# Mutating an antibody Fv against a bacterial HPr protein

The target was the PTS HPr component phosphorylation site protein of Lachnospiraceae bacterium KH1T2.

Target sequence: MPQSVKVSLGNEKQIKDFLNINMKSDCEIDVVNGQSYVDGKSVIGLMTLNLYEPLEVYVIGNQNEVEEVKERYQNSNLLYTE

Starting Fv, with heavy chain (HC) and light chain (LC) each numbered sequentially: VH: QVQLVQSGAEVKKPGSSVKVSCKASGGPFIYNIISWVRQAPGQGLEWMGWISAVFGATNYAQKFQGRVIITADESSNTAYMELNSLKSEDTAVYYCAKRVTLEDYDDDDRNTLALAIWGQGTMVTVSS VL: DIVLTQTPLSLPVSLGDQASISCRSSQSLVDSNGNTQLHWYLQKPGQSPKLLIYKVSNRASGVPDRFSGSGSGTDFTLKISRVEAEDLGVYFCSQTDPDLQITFGAGTKLELK

Structure prediction before any mutation:
Amino acid sequence: MPQSVKVSLGNEKQIKDFLNINMKSDCEIDVVNGQSYVDGKSVIGLMTLNLYEPLEVYVIGNQNEVEEVKERYQNSNLLYTE
Amino acid sequence: QVQLVQSGAEVKKPGSSVKVSCKASGGPFIYNIISWVRQAPGQGLEWMGWISAVFGATNYAQKFQGRVIITADESSNTAYMELNSLKSEDTAVYYCAKRVTLEDYDDDDRNTLALAIWGQGTMVTVSS
Amino acid sequence: DIVLTQTPLSLPVSLGDQASISCRSSQSLVDSNGNTQLHWYLQKPGQSPKLLIYKVSNRASGVPDRFSGSGSGTDFTLKISRVEAEDLGVYFCSQTDPDLQITFGAGTKLELK
């Protein structure tokens, strides 16, 4: 089963970095919104999220591309830490 | 409790402009989409547009394109709706409204886009 | 643009009656996730609209269970099983489309005979 990562988008820079990383990837990026998903490459979709809480994000693609996206999330300080 | 508090009633002449404010209190504003809805006396509700300040995006109903400007001031938690070239047909109550992001729904229902929180309304009267 | 057509526009009732209000959409309101952003609002005289039902059938917080919503696709219904005095006012259906644009029905005035 694919495992999610938790992402914290606490300011405008983090939001823009998240979107930029997603848009440049060939991975499917699914962000949990209640019982639904939002396309992590969709500006309109992202505007519907509650950004005050950590986001549960599924990065779906081949193994190398998935790990690259997760590494870019970490390097941009997007990963939620306790 | 999240509240939207609007500026007071205004009387305007045809051809002028009005700018109505909507201040959010009791909760975070910067990540909210704020919609503006108006209601002429005895008439139905009419969506005018919305703003998302953090994404730098606005969207206007076709009927109001070119006459409405919706802005936000993040530091004051305030959204504004400016309507230009006023006509008598613009006499209405103007509401701001937003979806709920926190306590009013179960986590399973947070994907609703319904306007759960409404301001008290601002009467704008356009007359000679 | 999506058009919502409400019927009737005026609904005279006696207290205790069952009431039924229809909202029909010019196109399907089911989004790509299977959600239907069709909502009902009640506006009492002199007040702002208040959310009553969201996503077809879910009652907002504090809304009595005598209110129920149903429907799918293009055809939606709000029912009140036993009308009380505080239920009088104007009922609006509303939808939010995938571009977050909003439309409202013309409203149904629930009033005493």

All structures and binding outcomes here are computed predictions, with no affinity measurements behind them.

## Round 1: HC Ile30Phe, HC Asn111Leu and LC Leu100Val

Together, these mutations made predicted binding far weaker than in the starting design, which remained the template. LC Leu100, in CDR-L3, had rested against target Ile44, Met47 and Thr48. HC Asn111 had only grazed the target, and HC Ile30 had no consistent contact. The shorter valine may have left a hydrophobic gap, but the variant could not be placed reliably, and no one mutation could be blamed.

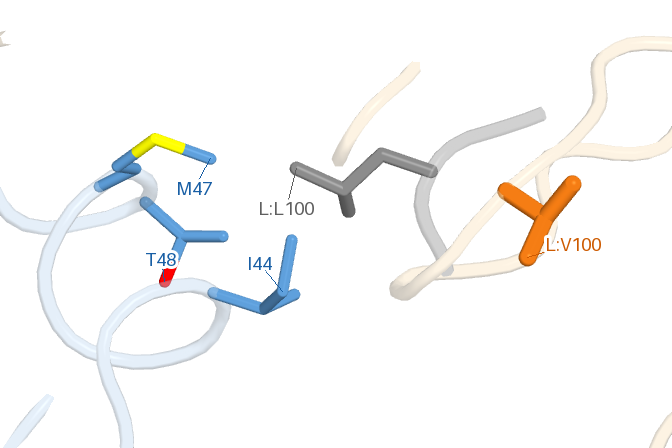
LC Leu100Val overlaid on the earlier pose near target Ile44, Met47 and Thr48, with the old side chain gray, the new one orange and target residues blue. Each close-up shows one of several predicted models, with close polar atoms joined by dashes; the text counts only contacts that most of the models share.

## Round 2: HC Ile30Val, HC Phe55Val and HC Asn111Arg

This combination ranked far lower and was dropped. HC Phe55, in CDR-H2, had lain against target Ile15, Leu46, Met47 and Leu51, a nonpolar patch well suited to an aromatic ring. Valine offers much less surface, making it a plausible culprit, although the other mutations could have contributed and no dependable pose emerged.

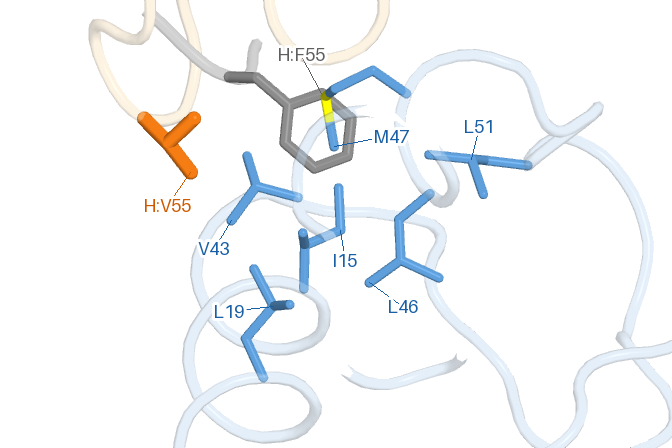
HC Phe55Val with target Ile15, Leu19, Val43, Leu46, Met47 and Leu51.

## Round 3: HC Ser52Leu

On its own, HC Ser52Leu was predicted to be severely damaging. The small CDR-H2 serine had sat against target Met47, and with leucine the model found no convincing complex. A hydrophobic partner for methionine sounds reasonable, but there was probably no room for one.

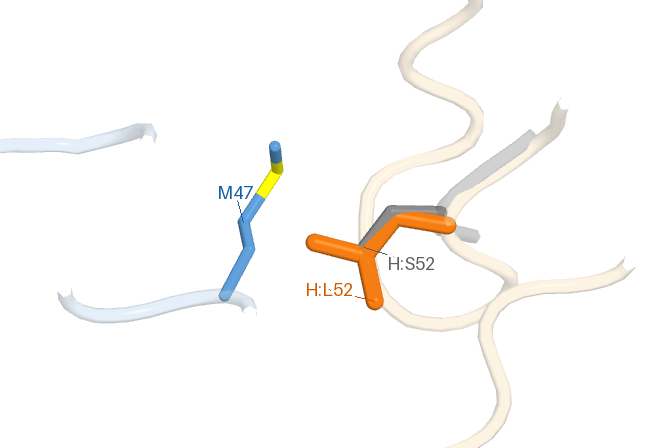
HC Ser52Leu overlaid on the earlier pose beside target Met47.

## Round 4: HC Val54Pro

HC Val54Pro was predicted to be tolerated, without improving on the template. Valine had leaned on target Ile15, whereas proline only brushed Glu12 and Ile15, and HC Ala57 picked up a contact with target Met47. Close packing at this CDR-H2 position seemed dispensable, or else was compensated nearby.

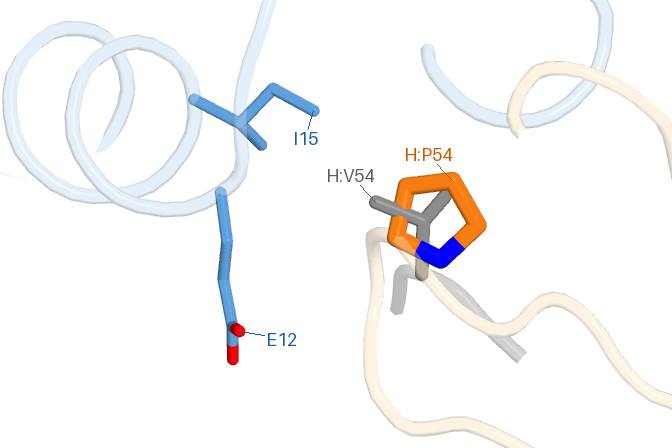
HC Val54Pro with target Glu12 and Ile15.

## Round 5: HC Asn32Asp

Predicted affinity rose with HC Asn32Asp, and this variant became the template. The CDR-H1 asparagine had made no lasting contact, but aspartate settled against target Tyr52, and HC Pro28 gained a backbone hydrogen bond to the same tyrosine. The two side chains are nearly the same size and no salt bridge appeared, so the benefit may have come from better seating of the loop.

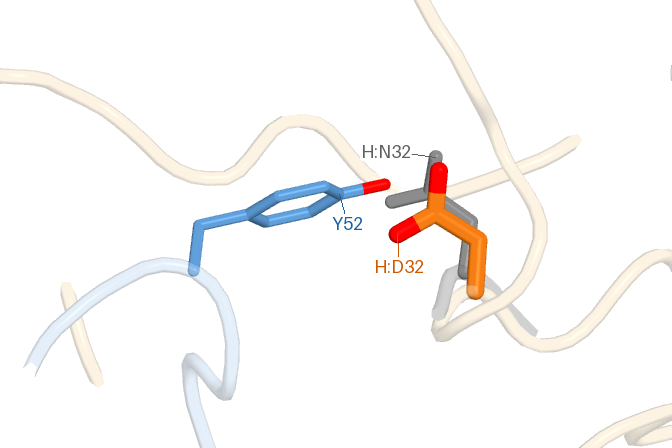
HC Asn32Asp with target Tyr52.

## Round 6: HC Leu102Glu

The modelled interaction was essentially unchanged by HC Leu102Glu, which was not kept. Leucine at this CDR-H3 position had not engaged the target, and glutamate just reached target Asn50. Neighbouring HC Thr101 gained a backbone hydrogen bond to Asn50, with no net benefit. Trading a nonpolar side chain for a charge so cheaply suggested a peripheral position.

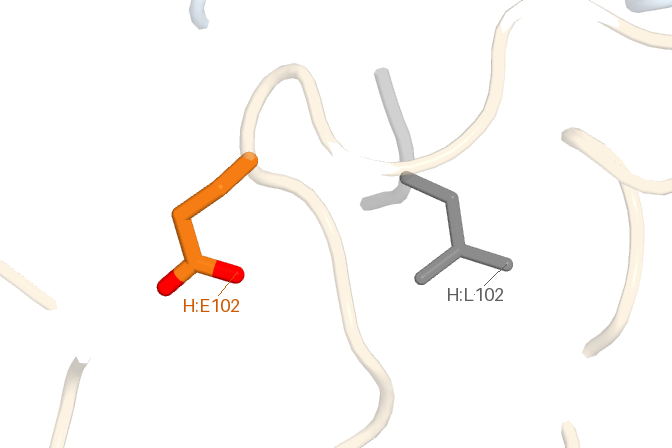
HC Leu102Glu, with the old binder overlaid on the new pose and no target residue near enough to draw.

## Round 7: HC Ser52Lys, HC Arg99Lys and HC Tyr105Leu

Predicted binding was far weaker with this set, and no trustworthy pose remained. HC Arg99, in CDR-H3, had hydrogen-bonded to the backbone of target Thr48 and Leu49. Lysine keeps the charge but lacks arginine's flat, branched array of donors. HC Tyr105 had no regular contact, while HC Ser52 had lightly touched target Met47. Given round 3, a long side chain at HC 52 might have sufficed to cause the loss.

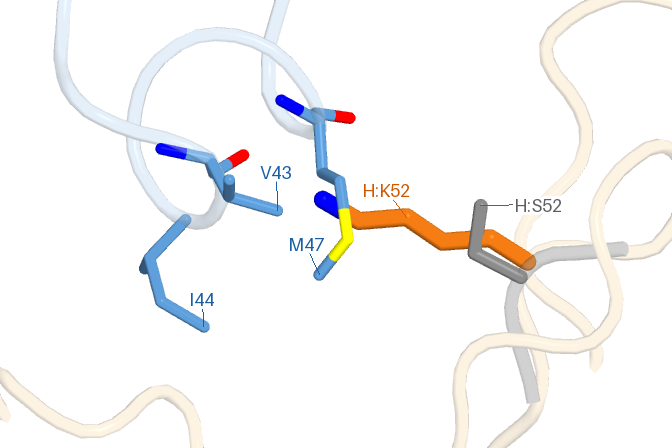
HC Ser52Lys overlaid on the earlier pose near target Val43, Ile44 and Met47.

## Round 8: HC Phe55Leu

Predicted affinity fell sharply with HC Phe55Leu alone. Phenylalanine had spanned target Ile15, Leu46, Met47 and Leu51, and the leucine variant had no well-defined binding mode. Because leucine is also hydrophobic, the patch apparently needed the ring's size or flat shape as well, which fitted the result with valine in round 2.

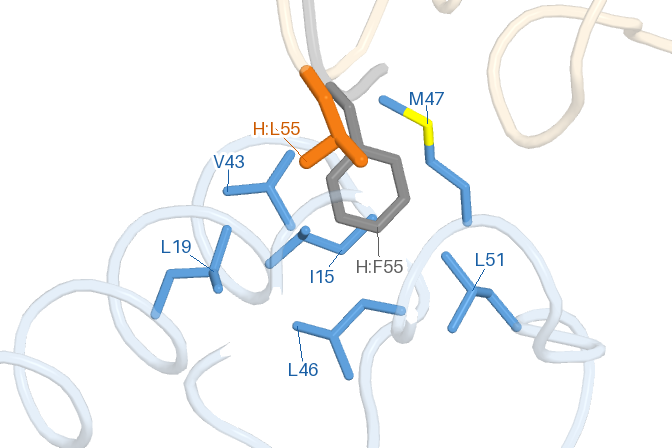
HC Phe55Leu with target Ile15, Leu19, Val43, Leu46, Met47 and Leu51.

## Round 9: LC Leu100Asn

LC Leu100Asn ranked far below the template. Leucine had covered Ile44, Met47 and Thr48 on a target helix, and the new variant could not be positioned with confidence. Asparagine is similar in size but polar, and burying its amide against this largely nonpolar surface would probably cost hydrogen bonds to water without replacing them.

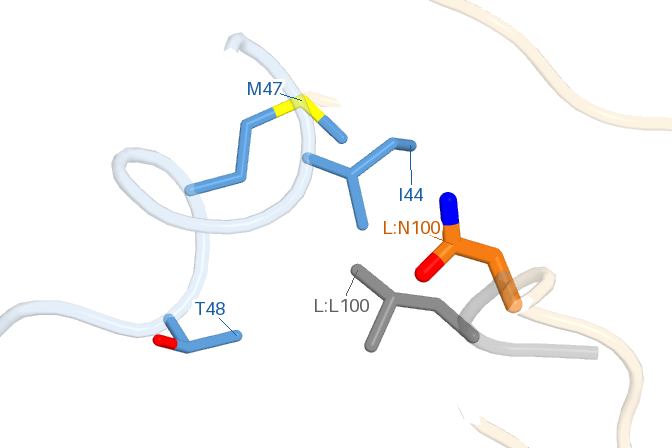
LC Leu100Asn overlaid on the earlier pose near target Ile44, Met47 and Thr48.

## Round 10: HC Tyr105Phe

HC Tyr105Phe left predicted binding about where it was, and the template stood. Neither ring made sustained contact from this CDR-H3 position, so the hydroxyl seemed to matter little. A new contact between HC Asn111 and target Asn33 brought no evident gain.

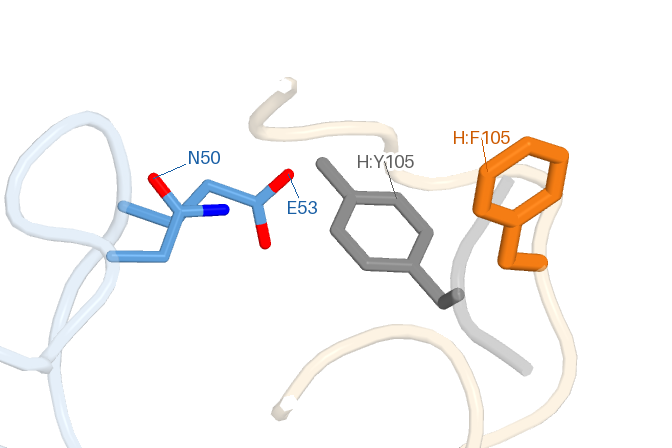
HC Tyr105Phe with target Asn50 and Glu53.

## Round 11: HC Val54Ala

HC Val54Ala was predicted to be tolerated and was not adopted. Valine had contacted target Asn11 and Ile15, while alanine only skimmed Glu12 and Ile15. As with proline, loosening this contact cost little, in marked contrast to the sensitivity of HC Phe55 next door.

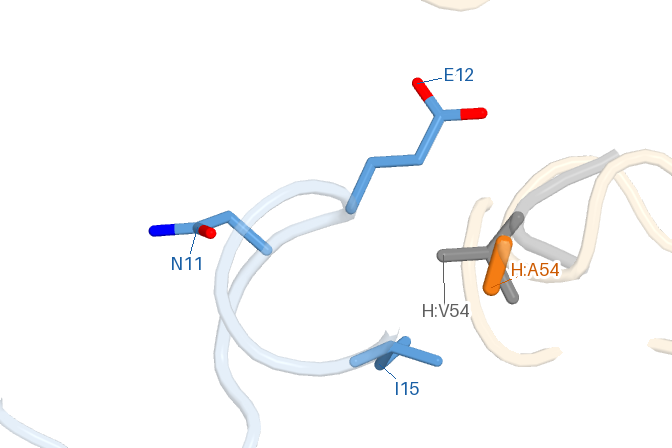
HC Val54Ala with target Asn11, Glu12 and Ile15.

## Round 12: HC Val54His, HC Asp107Ser and LC Asn35Gly

The modelled interaction got weaker with these mutations, so they were discarded. Histidine kept valine's contacts with target Asn11 and Ile15. Serine, however, lost the contacts of HC Asp107 with target Gly34 and Gln35, and glycine lost the light touch of LC Asn35 on target Ser36. HC Pro28 gained packing against target Tyr52. The lost contacts might explain the decline, though a cost from the bulkier histidine could not be excluded.

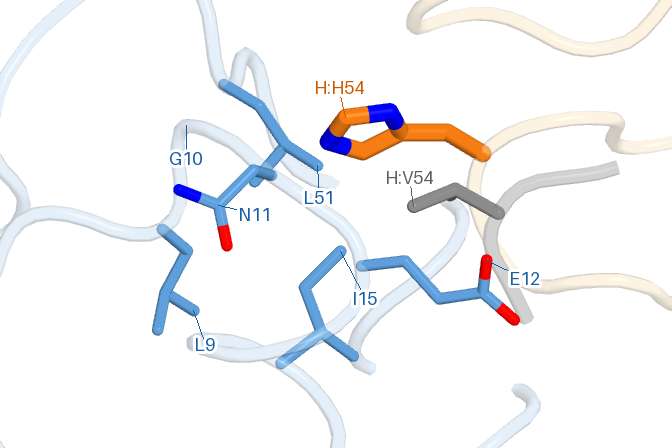
HC Val54His with target Gly10, Asn11, Glu12, Ile15 and Leu51.

## Round 13: HC Ser52Ile

Predicted binding became much weaker with HC Ser52Ile. Serine had only just touched target Met47, and the isoleucine variant gave no credible pose. Leucine and isoleucine branch differently, yet each was damaging alone, pointing to bulk or to loss of the serine hydroxyl. A residue with little contact can evidently still be tightly constrained.

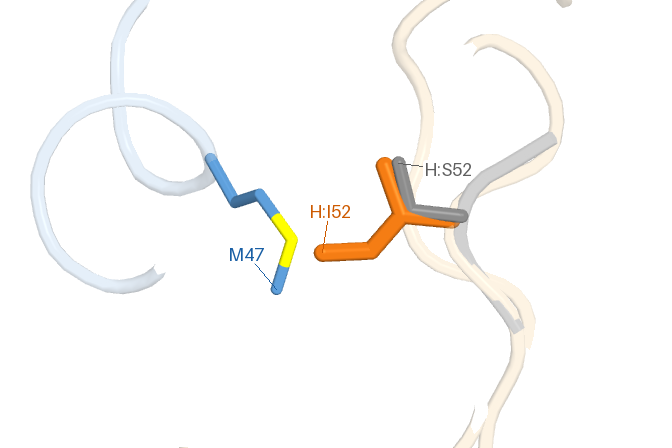
HC Ser52Ile overlaid on the earlier pose beside target Met47.

## Round 14: HC Pro28Ser, HC Ala53Pro and HC Thr101Leu

This trio was predicted to be advantageous and became the template. HC Thr101 had touched target Asn50, and the longer leucine extended that CDR-H3 contact to Tyr52, whose ring suits a nonpolar partner. HC Ser28 preserved proline's backbone hydrogen bond to Tyr52, and HC 53 stayed off the target before and after. The added packing was the most visible explanation, but the prolines lost and gained could also have altered loop shape, and no mutation was tested separately.

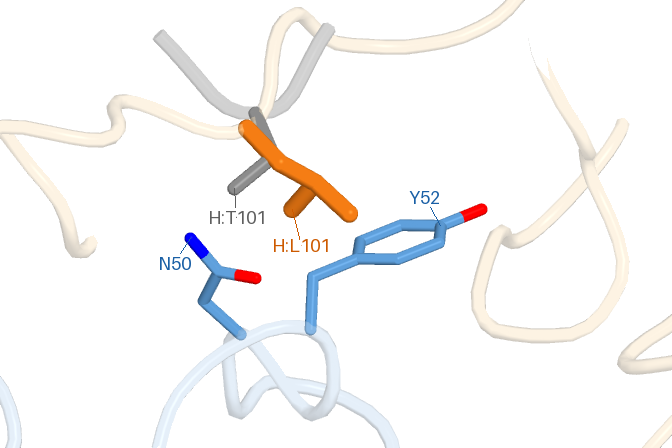
HC Thr101Leu with target Asn50 and Tyr52.

## Round 15: HC Ser52Leu, HC Arg110Lys and LC Asp99Leu

Predicted affinity fell steeply for this combination, which yielded no reliable complex. HC Arg110 had touched target Gly34 and formed a salt bridge with Glu53, while LC Asp99 had grazed target Ile44. Lysine could in principle keep that bridge. Since HC Ser52Leu, beside target Met47, had already been damaging alone, the round said little about its companions.

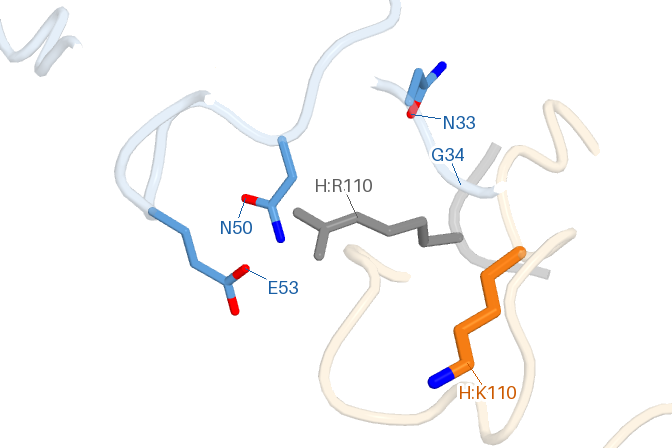
HC Arg110Lys overlaid on the earlier pose near target Asn33, Gly34, Asn50 and Glu53.

## Round 16: LC Asp99Trp

LC Asp99Trp ranked level with the template and was not carried forward. Tryptophan turned a glancing CDR-L3 contact with target Ile44 into real packing, and HC Ala57 gained a contact with target Met47. The position had room for a large ring, but the contacts did not explain why it brought no benefit.

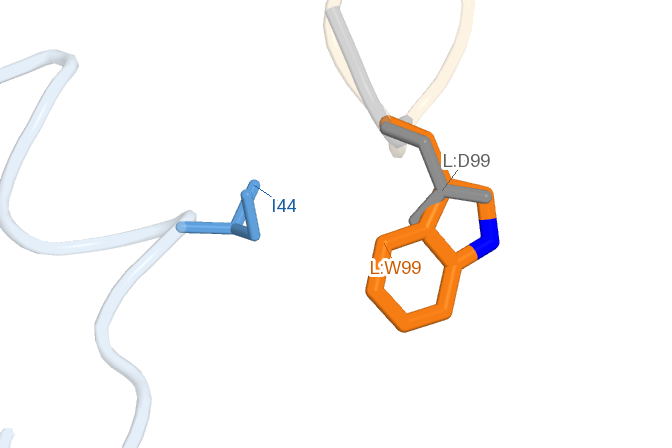
LC Asp99Trp with target Ile44.

## Round 17: HC Phe55Asn, HC Tyr105Phe and LC Leu100Asp

These mutations were predicted to be highly damaging, leaving the pose unresolved. A polar amide replaced the ring against target Ile15, Leu46, Met47 and Leu51, and a charge replaced the leucine against target Ile44, Met47 and Thr48. Either could plausibly have disrupted the hydrophobic contact. HC Tyr105Phe, which had been neutral alone, was the least likely cause.

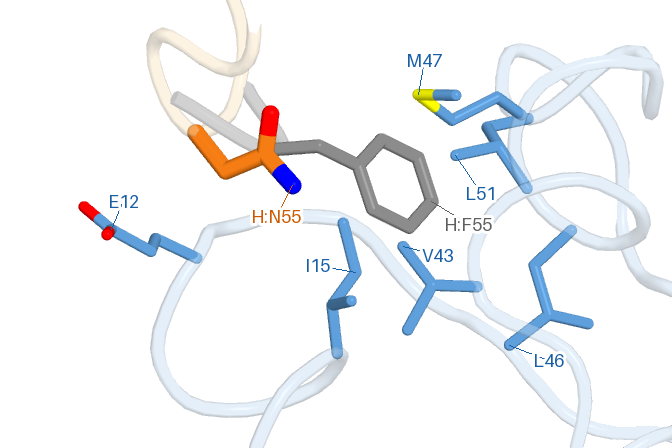
HC Phe55Asn overlaid on the earlier pose near target Ile15, Val43, Leu46, Met47 and Leu51.

## Round 18: HC Tyr31Leu

Predicted binding was stronger with HC Tyr31Leu, and it was kept. The CDR-H1 tyrosine had hydrogen-bonded to the backbone of target Gly10 and lain against Gly10, Leu51 and Tyr52. Leucine gave up that bond but kept the packing and gained a backbone hydrogen bond to Tyr52. HC Val54 also gained contact with target Asn11, and HC Phe55 with target Val43. The smaller side chain may have let CDR-H1 and CDR-H2 settle more closely.

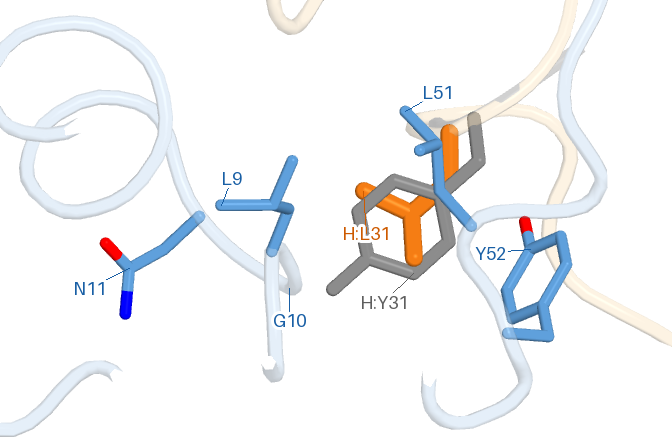
HC Tyr31Leu with target Leu9, Gly10, Asn11, Leu51 and Tyr52.

## The resulting design

The best design came from round 18 and carried HC Pro28Ser, Tyr31Leu, Asn32Asp, Ala53Pro and Thr101Leu, with the LC unchanged. Its predicted binding was far stronger than at the start, and its interface was modelled with confidence.

Final sequence: VH: QVQLVQSGAEVKKPGSSVKVSCKASGGSFILDIISWVRQAPGQGLEWMGWISPVFGATNYAQKFQGRVIITADESSNTAYMELNSLKSEDTAVYYCAKRVLLEDYDDDDRNTLALAIWGQGTMVTVSS VL: DIVLTQTPLSLPVSLGDQASISCRSSQSLVDSNGNTQLHWYLQKPGQSPKLLIYKVSNRASGVPDRFSGSGSGTDFTLKISRVEAEDLGVYFCSQTDPDLQITFGAGTKLELK

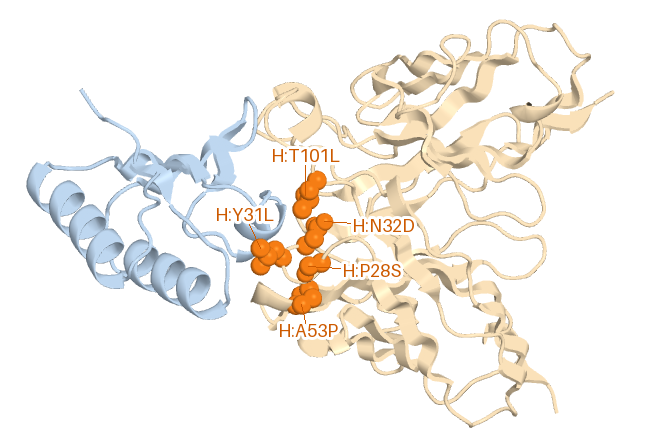
The final complex, with the target pale blue, the binder pale orange and side chains that differ from the start as orange spheres.

## What this target wants from a binder

The predictions favored a close hydrophobic fit around target Met47. That meant phenylalanine at HC 55, covering target Ile15, Val43, Leu46, Met47 and Leu51, and leucine at LC 100, against target Ile44, Met47 and Thr48. HC Ile33 and Trp50 also bordered Met47 but were never varied, and HC 52 was best left as a small serine.

Every improvement involved a new contact with target Tyr52. The favored arrangement had leucines at HC 31 and 101, backbone hydrogen bonds from CDR-H1, and aspartate at HC 32, although that residue's direct contact was not evident in the final model.

Polar contacts completed the interface. HC Arg99 bonded to the target backbone from Met47 to Leu49, HC Arg110 paired with target Glu53, and HC Asp108, LC Asn35 and LC Asn33 bonded to target Gln35, Ser36 and the Tyr37 backbone, respectively. These looked worth preserving, though none was tested in isolation.

The predictions argued against bulk at HC 52, smaller or polar residues at HC 55, and polarity at LC 100. The tested single substitutions at HC 54, 102 and 105 and at LC 99 were tolerated but gained nothing, even where they added contact.